The target is a DUF6919 domain-containing protein from an unclassified Streptomyces, and the sequence here may cover just one domain.

Target sequence: MRTPWMSRRDRRLWQSASTVPDLGELMARWLEGDLKSWPGYAPGYGPDDETRHLVPTLAALNRAGVLTHGSQPGHMGAGFDGAWWSQRAAVSGFVADPSLFRELLFAAADNALLTLVTGGQEAYWPEPIPVTTRNSETVTDFGMHLGRRDLRCMWPTINDEAFTAIEAAWQVTMVAPGFGALGERMWPVLATAVEEAVDVAA

The site combines a helix bearing target F101, R102, L105, F106, A109 and D110, a strand bearing target T115 and V117, and a loop bearing target E122 and Y124. The binder is a 118-residue nanobody.

Starting design: QVQLVESGGGLVRPGGSLRLSCAASGSIFNFLLMGWYRQAPGKQRELVARIIINGSTEYADSVKGRFTISRDNAKNAVYLQMNSLKPEDTAVYYCNAFANAATGDYYWGQGTQVTVSS

Modelled complex:
Amino acid sequence: MRTPWMSRRDRRLWQSASTVPDLGELMARWLEGDLKSWPGYAPGYGPDDETRHLVPTLAALNRAGVLTHGSQPGHMGAGFDGAWWSQRAAVSGFVADPSLFRELLFAAADNALLTLVTGGQEAYWPEPIPVTTRNSETVTDFGMHLGRRDLRCMWPTINDEAFTAIEAAWQVTMVAPGFGALGERMWPVLATAVEEAVDVAA
Amino acid sequence: QVQLVESGGGLVRPGGSLRLSCAASGSIFNFLLMGWYRQAPGKQRELVARIIINGSTEYADSVKGRFTISRDNAKNAVYLQMNSLKPEDTAVYYCNAFANAATGDYYWGQGTQVTVSS
């Protein structure tokens, strides 16, 4: 798959990444507006306005080695279409580092986050977590396992070493248990967890 | 209906050993985390040891070097080998598990008594 929305400079930069943390650094720069494009994102779909307040936290997660590919804040309200929309705070990403994986799971358990992990040698993959409803009907799930074909669509044109690293990584989804703005408490929990992982590794 | 069932508690002399077991029944999902907590009379429940799905562990300082946690993912079971037991280890020991599921559920066992006494 080609990436016509990327400049040669950006394409070359993403192709220089070889590990999940390398990709995370570039993702953090994209979230912060320093890097103009990401391989899995077509132009005109910059970070959503609703996630702007999350950028410092998401960038910190990515720099610590949680390569995020989807996130949303906790929110409720009338939507564009006049229906009632509800969202859980949610994030999905790739984690390669065992110490980071450990600290994320401890934090999730200690804080009662809804948590899904795939990408191991497990025969059973759990059902995705409903994170967005419209008039009480689920319209978005997080936590569906991304197989090789899905990963190729999300990460076109990265080098083979980086792709192998993503394919081998744990796919982790963490979701606030309640819908709405109270779920925004999840973000400081995750920020602290990644700081703990860095401290243990140091 | 997930149930955690502990076994292996009892009365032992100081310096002795016990092996606690906890098995889950009724679960179709893997547990991301399993562990042991304990509560002595008049005290708050405290972490003893916990182990995540990839085998990484955490121990309370008071049990490091004496207790070993392990798990069997195929059986959804967790074990606590307790060596060099001291009277201070006397408590009810509770098994705990955190689900890999959309429910976000924690599960607790009913507890098993460990008494270390002369």

All structures and binding outcomes here are computed, with no experimental measurements behind them. Numbering runs sequentially along each chain, not by an antibody scheme, and residues belong to the binder unless marked as the target's. Each mutant is built on and compared with the incumbent, the best design so far.

Does I28T+N54R tend to improve or spoil binding?

Result: It spoils predicted binding badly. In the starting design, I28 in CDR1 grazes target Y124, while N54 in CDR2 rests against target F101 and W170. The mutant cannot be placed with confidence. A long, charged arginine may fit poorly beside those aromatic rings, though neither mutation is tested alone.

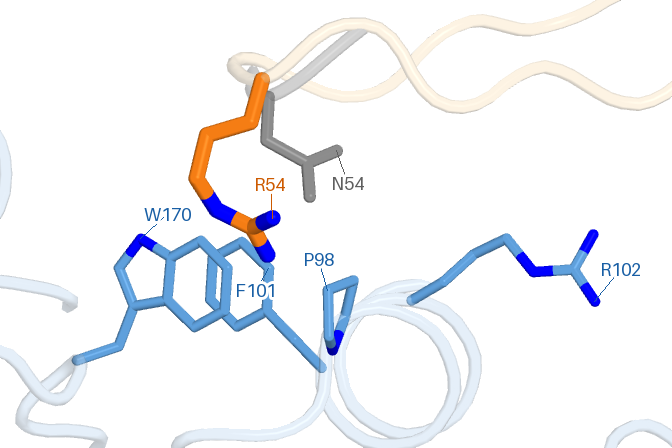
N54R laid onto the earlier pose near target P98, F101, R102 and W170, with the old side chain gray, the new one orange and target residues blue. Throughout, dashed lines are the polar contacts of just the one model drawn; a bond that most other predictions lack is treated as absent in the text.

How does I28V+I52L fare against the incumbent?

Result: It fares far worse in the prediction. I52 in CDR2 nestles among target F101, R102, L105 and F106, and the mutant has no reliable pose. Leucine is just as hydrophobic but branches differently, so shape may matter here, although I28V could contribute.

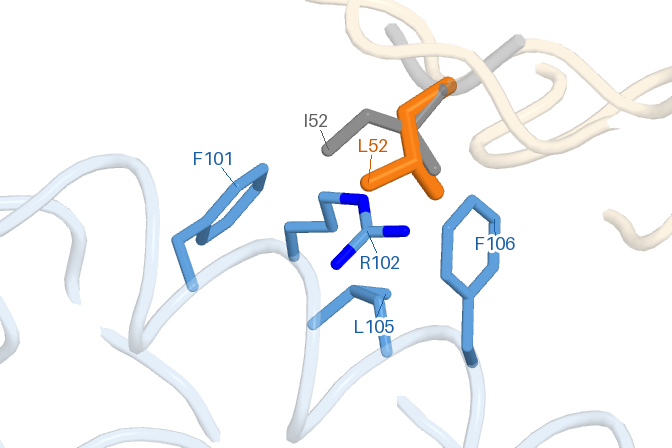
I52L beside target F101, R102, L105 and F106.

Is S56V tolerated without loss of affinity?

Result: No, predicted affinity falls. Both serine and valine at this CDR2 position lie against target R102, but over in CDR1, F29 loses its contact with target Y124. A branched, nonpolar side chain may be a poorer neighbour for the arginine.

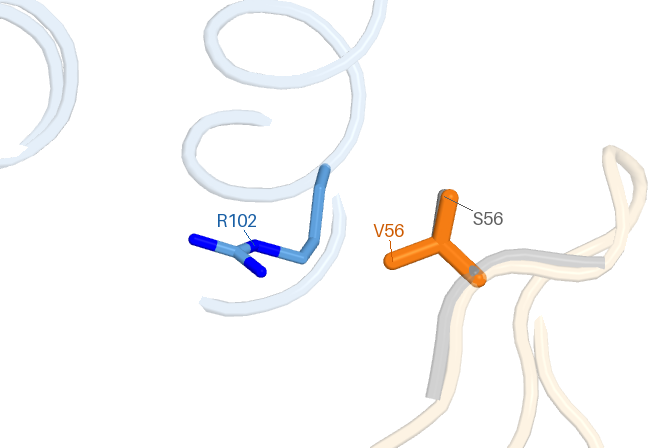
S56V beside target R102.

Does L32P+I52A help or harm binding?

Result: It harms predicted binding. L32 in CDR1 touches target L105, T115 and V117, and proline loses the threonine contact. Alanine at 52 only brushes target L105, giving up isoleucine's broad hold on the helix. Both changes plausibly leave less surface buried, even though I53 now reaches target W170.

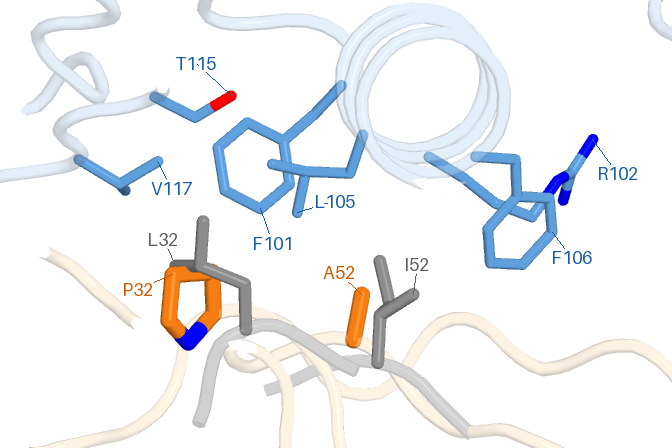
L32P+I52A among target F101, R102, L105, F106, T115 and V117.

How does L32V+R50F compare with the incumbent?

Result: It is predicted to fare far worse. No convincing complex emerges. R50 in CDR2 normally lies against target F106 and forms a salt bridge with target D110, which phenylalanine cannot do. Valine also shortens position 32's reach toward target L105, T115 and V117, so either change could be responsible.

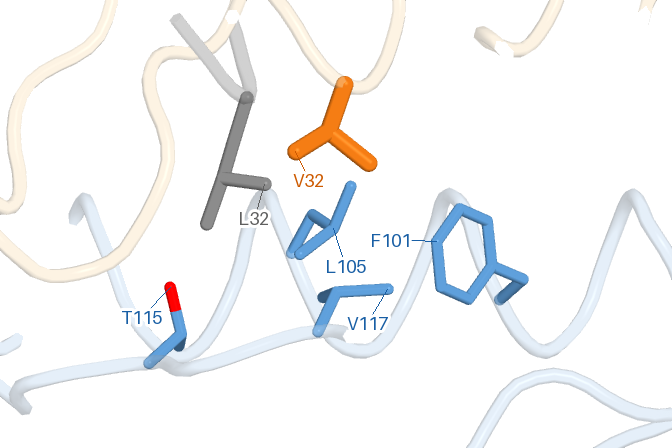
L32V near target F101, L105, T115 and V117.

Can the binder take I28L+N100S without losing affinity?

Result: No, modelled affinity drops sharply. I28 has only a glancing contact with target Y124, whereas N100 in CDR3 hydrogen-bonds to the backbone of target V117. Serine may be too short to make that bond, but with paired mutations and an uncertain pose, this remains an inference.

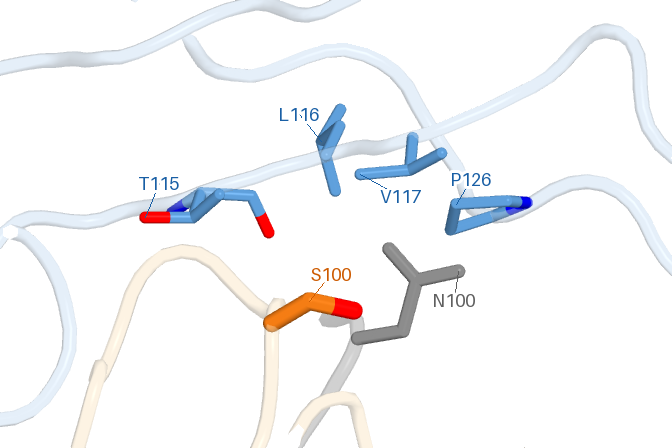
N100S laid onto the earlier pose near target T115, L116, V117 and P126.

Does E58D+A101S tend to improve or spoil binding?

Result: It improves predicted binding and becomes the incumbent. Aspartate at 58 in CDR2 keeps glutamate's charge and its contact with target F106 on a shorter side chain. Serine at 101 in CDR3, like alanine, only skims target T115, L116 and P126. These contacts neither explain the gain nor show which mutation supplies it.

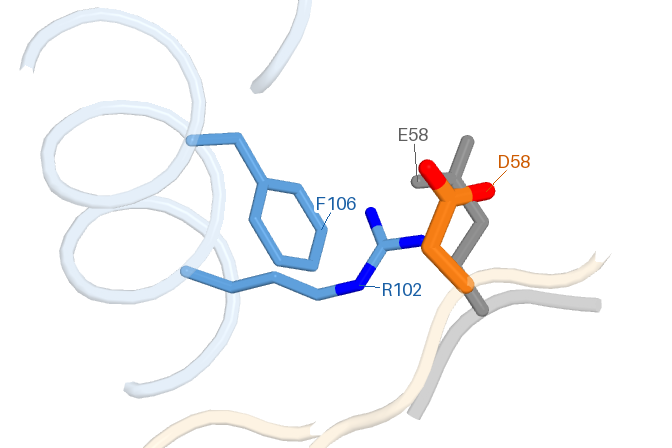
E58D beside target R102 and F106.

How does I28G fare against this new incumbent?

Result: It fares worse in the prediction. Glycine, like isoleucine, hardly meets target Y124, so the contacts offer no explanation.

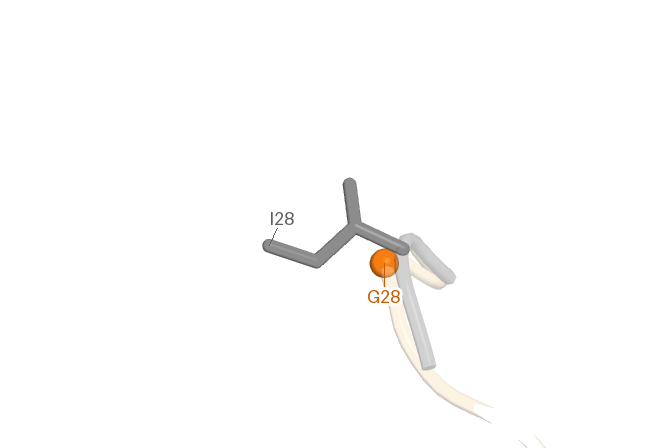
I28G, with no target residue close enough to draw.

Is N100Y tolerated without loss of affinity?

Result: No, the predicted loss is large. A bulky ring replaces the amide that bonds to the backbone of target V117, and no trustworthy pose remains. Together with the earlier serine mutant, this suggests that the position needs a hydrogen-bonding group of asparagine's size and shape.

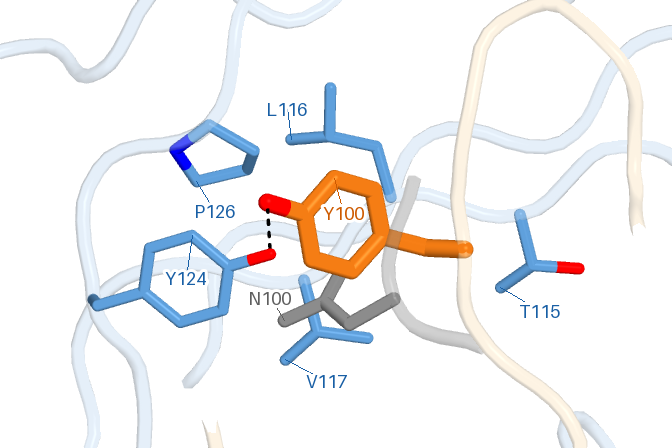
N100Y near target T115, L116, V117, Y124 and P126.

Does L32P+N54R strengthen or weaken binding?

Result: It greatly weakens predicted binding. In the incumbent, L32 sits against target L105, T115 and V117, and N54 against target F101, but the mutant finds no dependable placement. Proline kept a pose when paired with I52A, while both N54R mutants lack one. That casts suspicion on the arginine without isolating it.

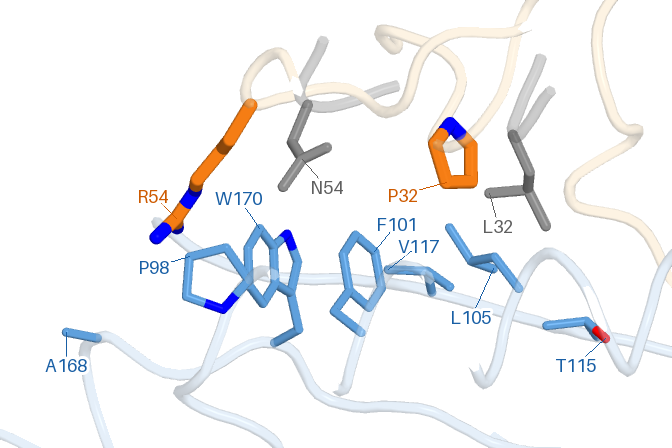
L32P+N54R near target F101, L105, T115, V117 and W170.

How does N30D+S56N measure up to the incumbent?

Result: It is predicted to fare worse. N30 in CDR1 hydrogen-bonds to target E122 and leans on target Y124. Aspartate still touches the glutamate but bonds instead to the backbone of target A123 and Y124, and I53 loses its contact with target E122. Position 56 stays against target R102. Repulsion between neighbouring acids may outweigh the new bonds, though S56N could share the blame.

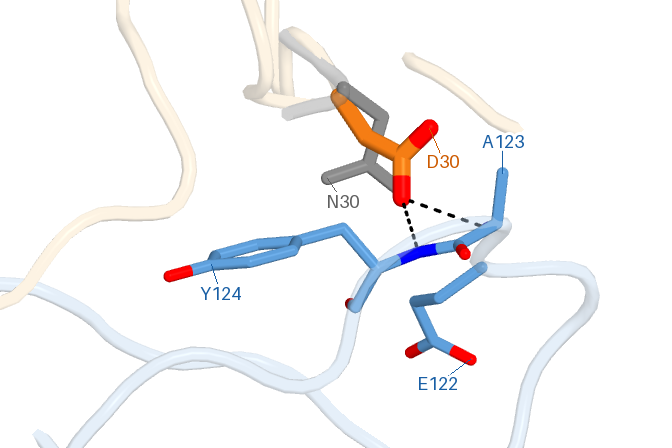
N30D beside target E122, A123 and Y124.

Is I28G+T57W tolerated without loss of affinity?

Result: Yes, predicted affinity even improves, and both mutations join the incumbent. Position 28 still grazes target Y124, and tryptophan at 57 in CDR2 keeps threonine's backbone hydrogen bond to target R102. Since I28G alone hurts the same design, T57W appears to supply the gain, at least alongside glycine. The contacts do not reveal how.

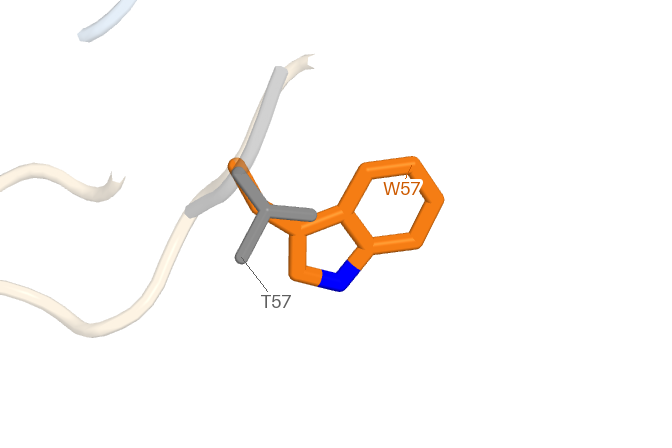
T57W, with no target residue close enough to draw.

Does Y106M tend to improve or spoil binding?

Result: It improves predicted binding and is carried forward. In the incumbent, this CDR3 tyrosine rests on target A109, and methionine does the same. A flexible, nonpolar chain may settle against the small alanine more comfortably than a rigid ring.

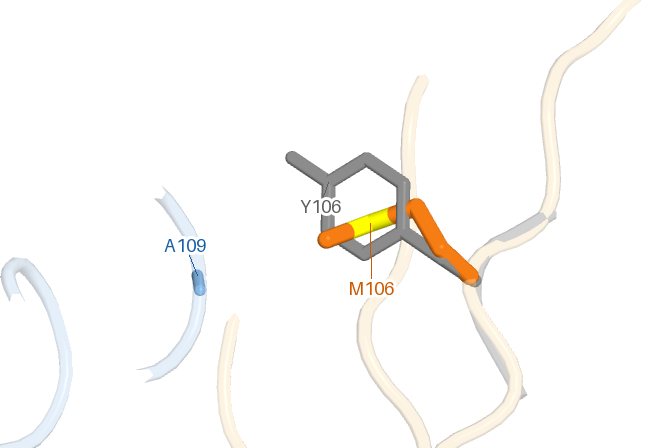
Y106M beside target A109.

How does G28A+I53D fare against the updated incumbent?

Result: It fares far worse in the prediction. The binder shifts, and neither new residue holds a steady contact. Position 53 in CDR2 leaves target F101, as does N54, while I52 parts from target F106 and N30 loses its hydrogen bond to target E122. Putting a charge against an aromatic patch is a plausible cause, though G28A is not tested separately.

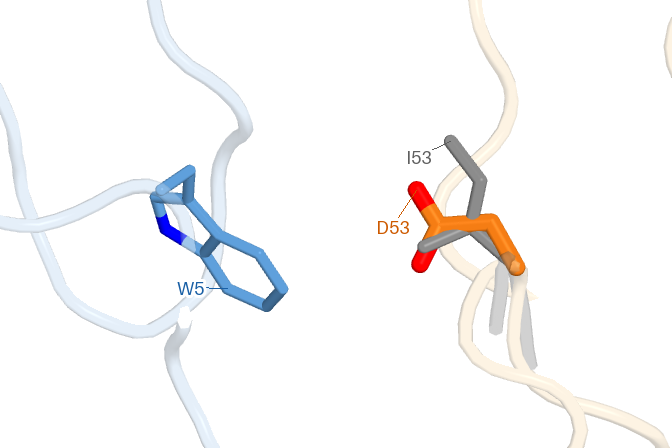
I53D near target W5, with the old binder laid onto the new pose.

Can the binder take S56W+W57D without losing affinity?

Result: No, computed affinity falls steeply. Tryptophan at 56 keeps the contact with target R102 and adds target P98, but aspartate at 57 loses the backbone hydrogen bond to that arginine and scarcely touches it. Because both threonine and tryptophan support the bond, one or both mutations may have displaced the backbone. A nearby opposite charge does not guarantee a salt bridge.

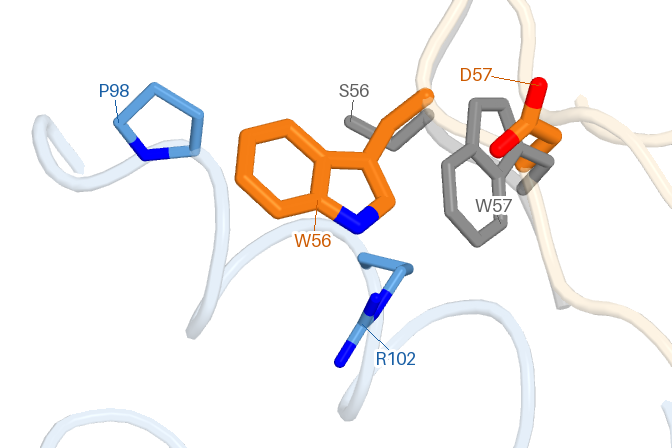
S56W+W57D beside target P98 and R102.

Does F29S+I53T help or harm binding?

Result: It harms predicted binding. Serine at 29 gives up the aromatic contact with target Y124. Threonine at 53 leaves target F101 to touch and hydrogen-bond with target E122, and N100 picks up target P126. The new contacts apparently fail to repay the lost hydrophobic packing.

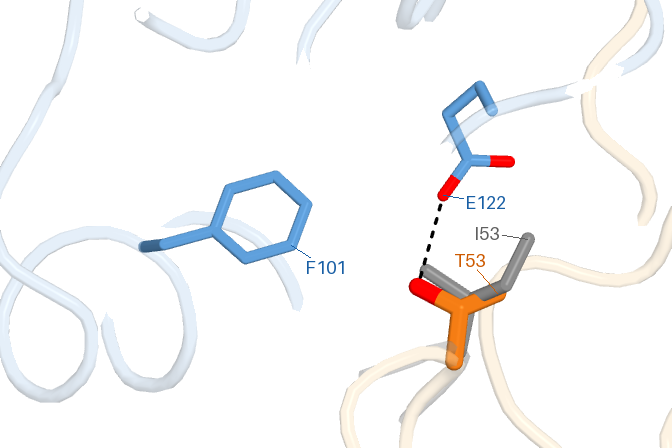
I53T beside target F101 and E122.

The best design overall is I28G+T57W+E58D+A101S+Y106M. It is predicted to bind far better than the starting design, with a confidently modelled interface.

Final design: QVQLVESGGGLVRPGGSLRLSCAASGSGFNFLLMGWYRQAPGKQRELVARIIINGSWDYADSVKGRFTISRDNAKNAVYLQMNSLKPEDTAVYYCNAFANSATGDMYWGQGTQVTVSS

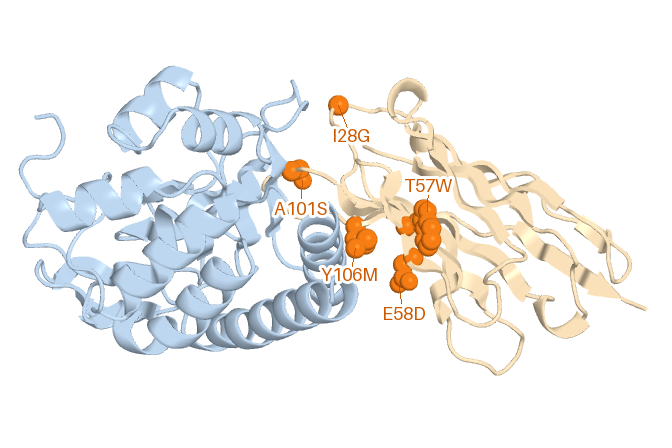
The whole final complex, with the target pale blue, the binder pale orange and side chains that differ from the start as orange spheres.

Against this target, the predictions favor close hydrophobic packing over the helix and strand. I52 and I53 cover the region around target F101, L33 meets target F106, and L32 spans target L105, T115 and V117. F98 and M106 rest on target A109, with methionine preferred to tyrosine at 106, while F29 supplies an aromatic partner for target Y124.

Around that packing, the favored designs keep well-matched polar contacts: N100 with the backbone of target V117, R50 with target D110, N30 with target E122, and the backbone bond between position 57 and target R102. They retain small, polar residues at 54 and 56. Tryptophan at 57 is favored alongside G28, and D58 and S101 as a pair.

The predictions argue directly against tyrosine at 100, valine at 56 and I28G on its own. Less certainly, since the evidence comes from paired mutations, they discourage shrinking or reshaping the hydrophobic residues at 29, 32 and 52, shortening N100, removing the charge at 50, adding bulk at 54 or 56, and placing an acid at 30, 53 or 57.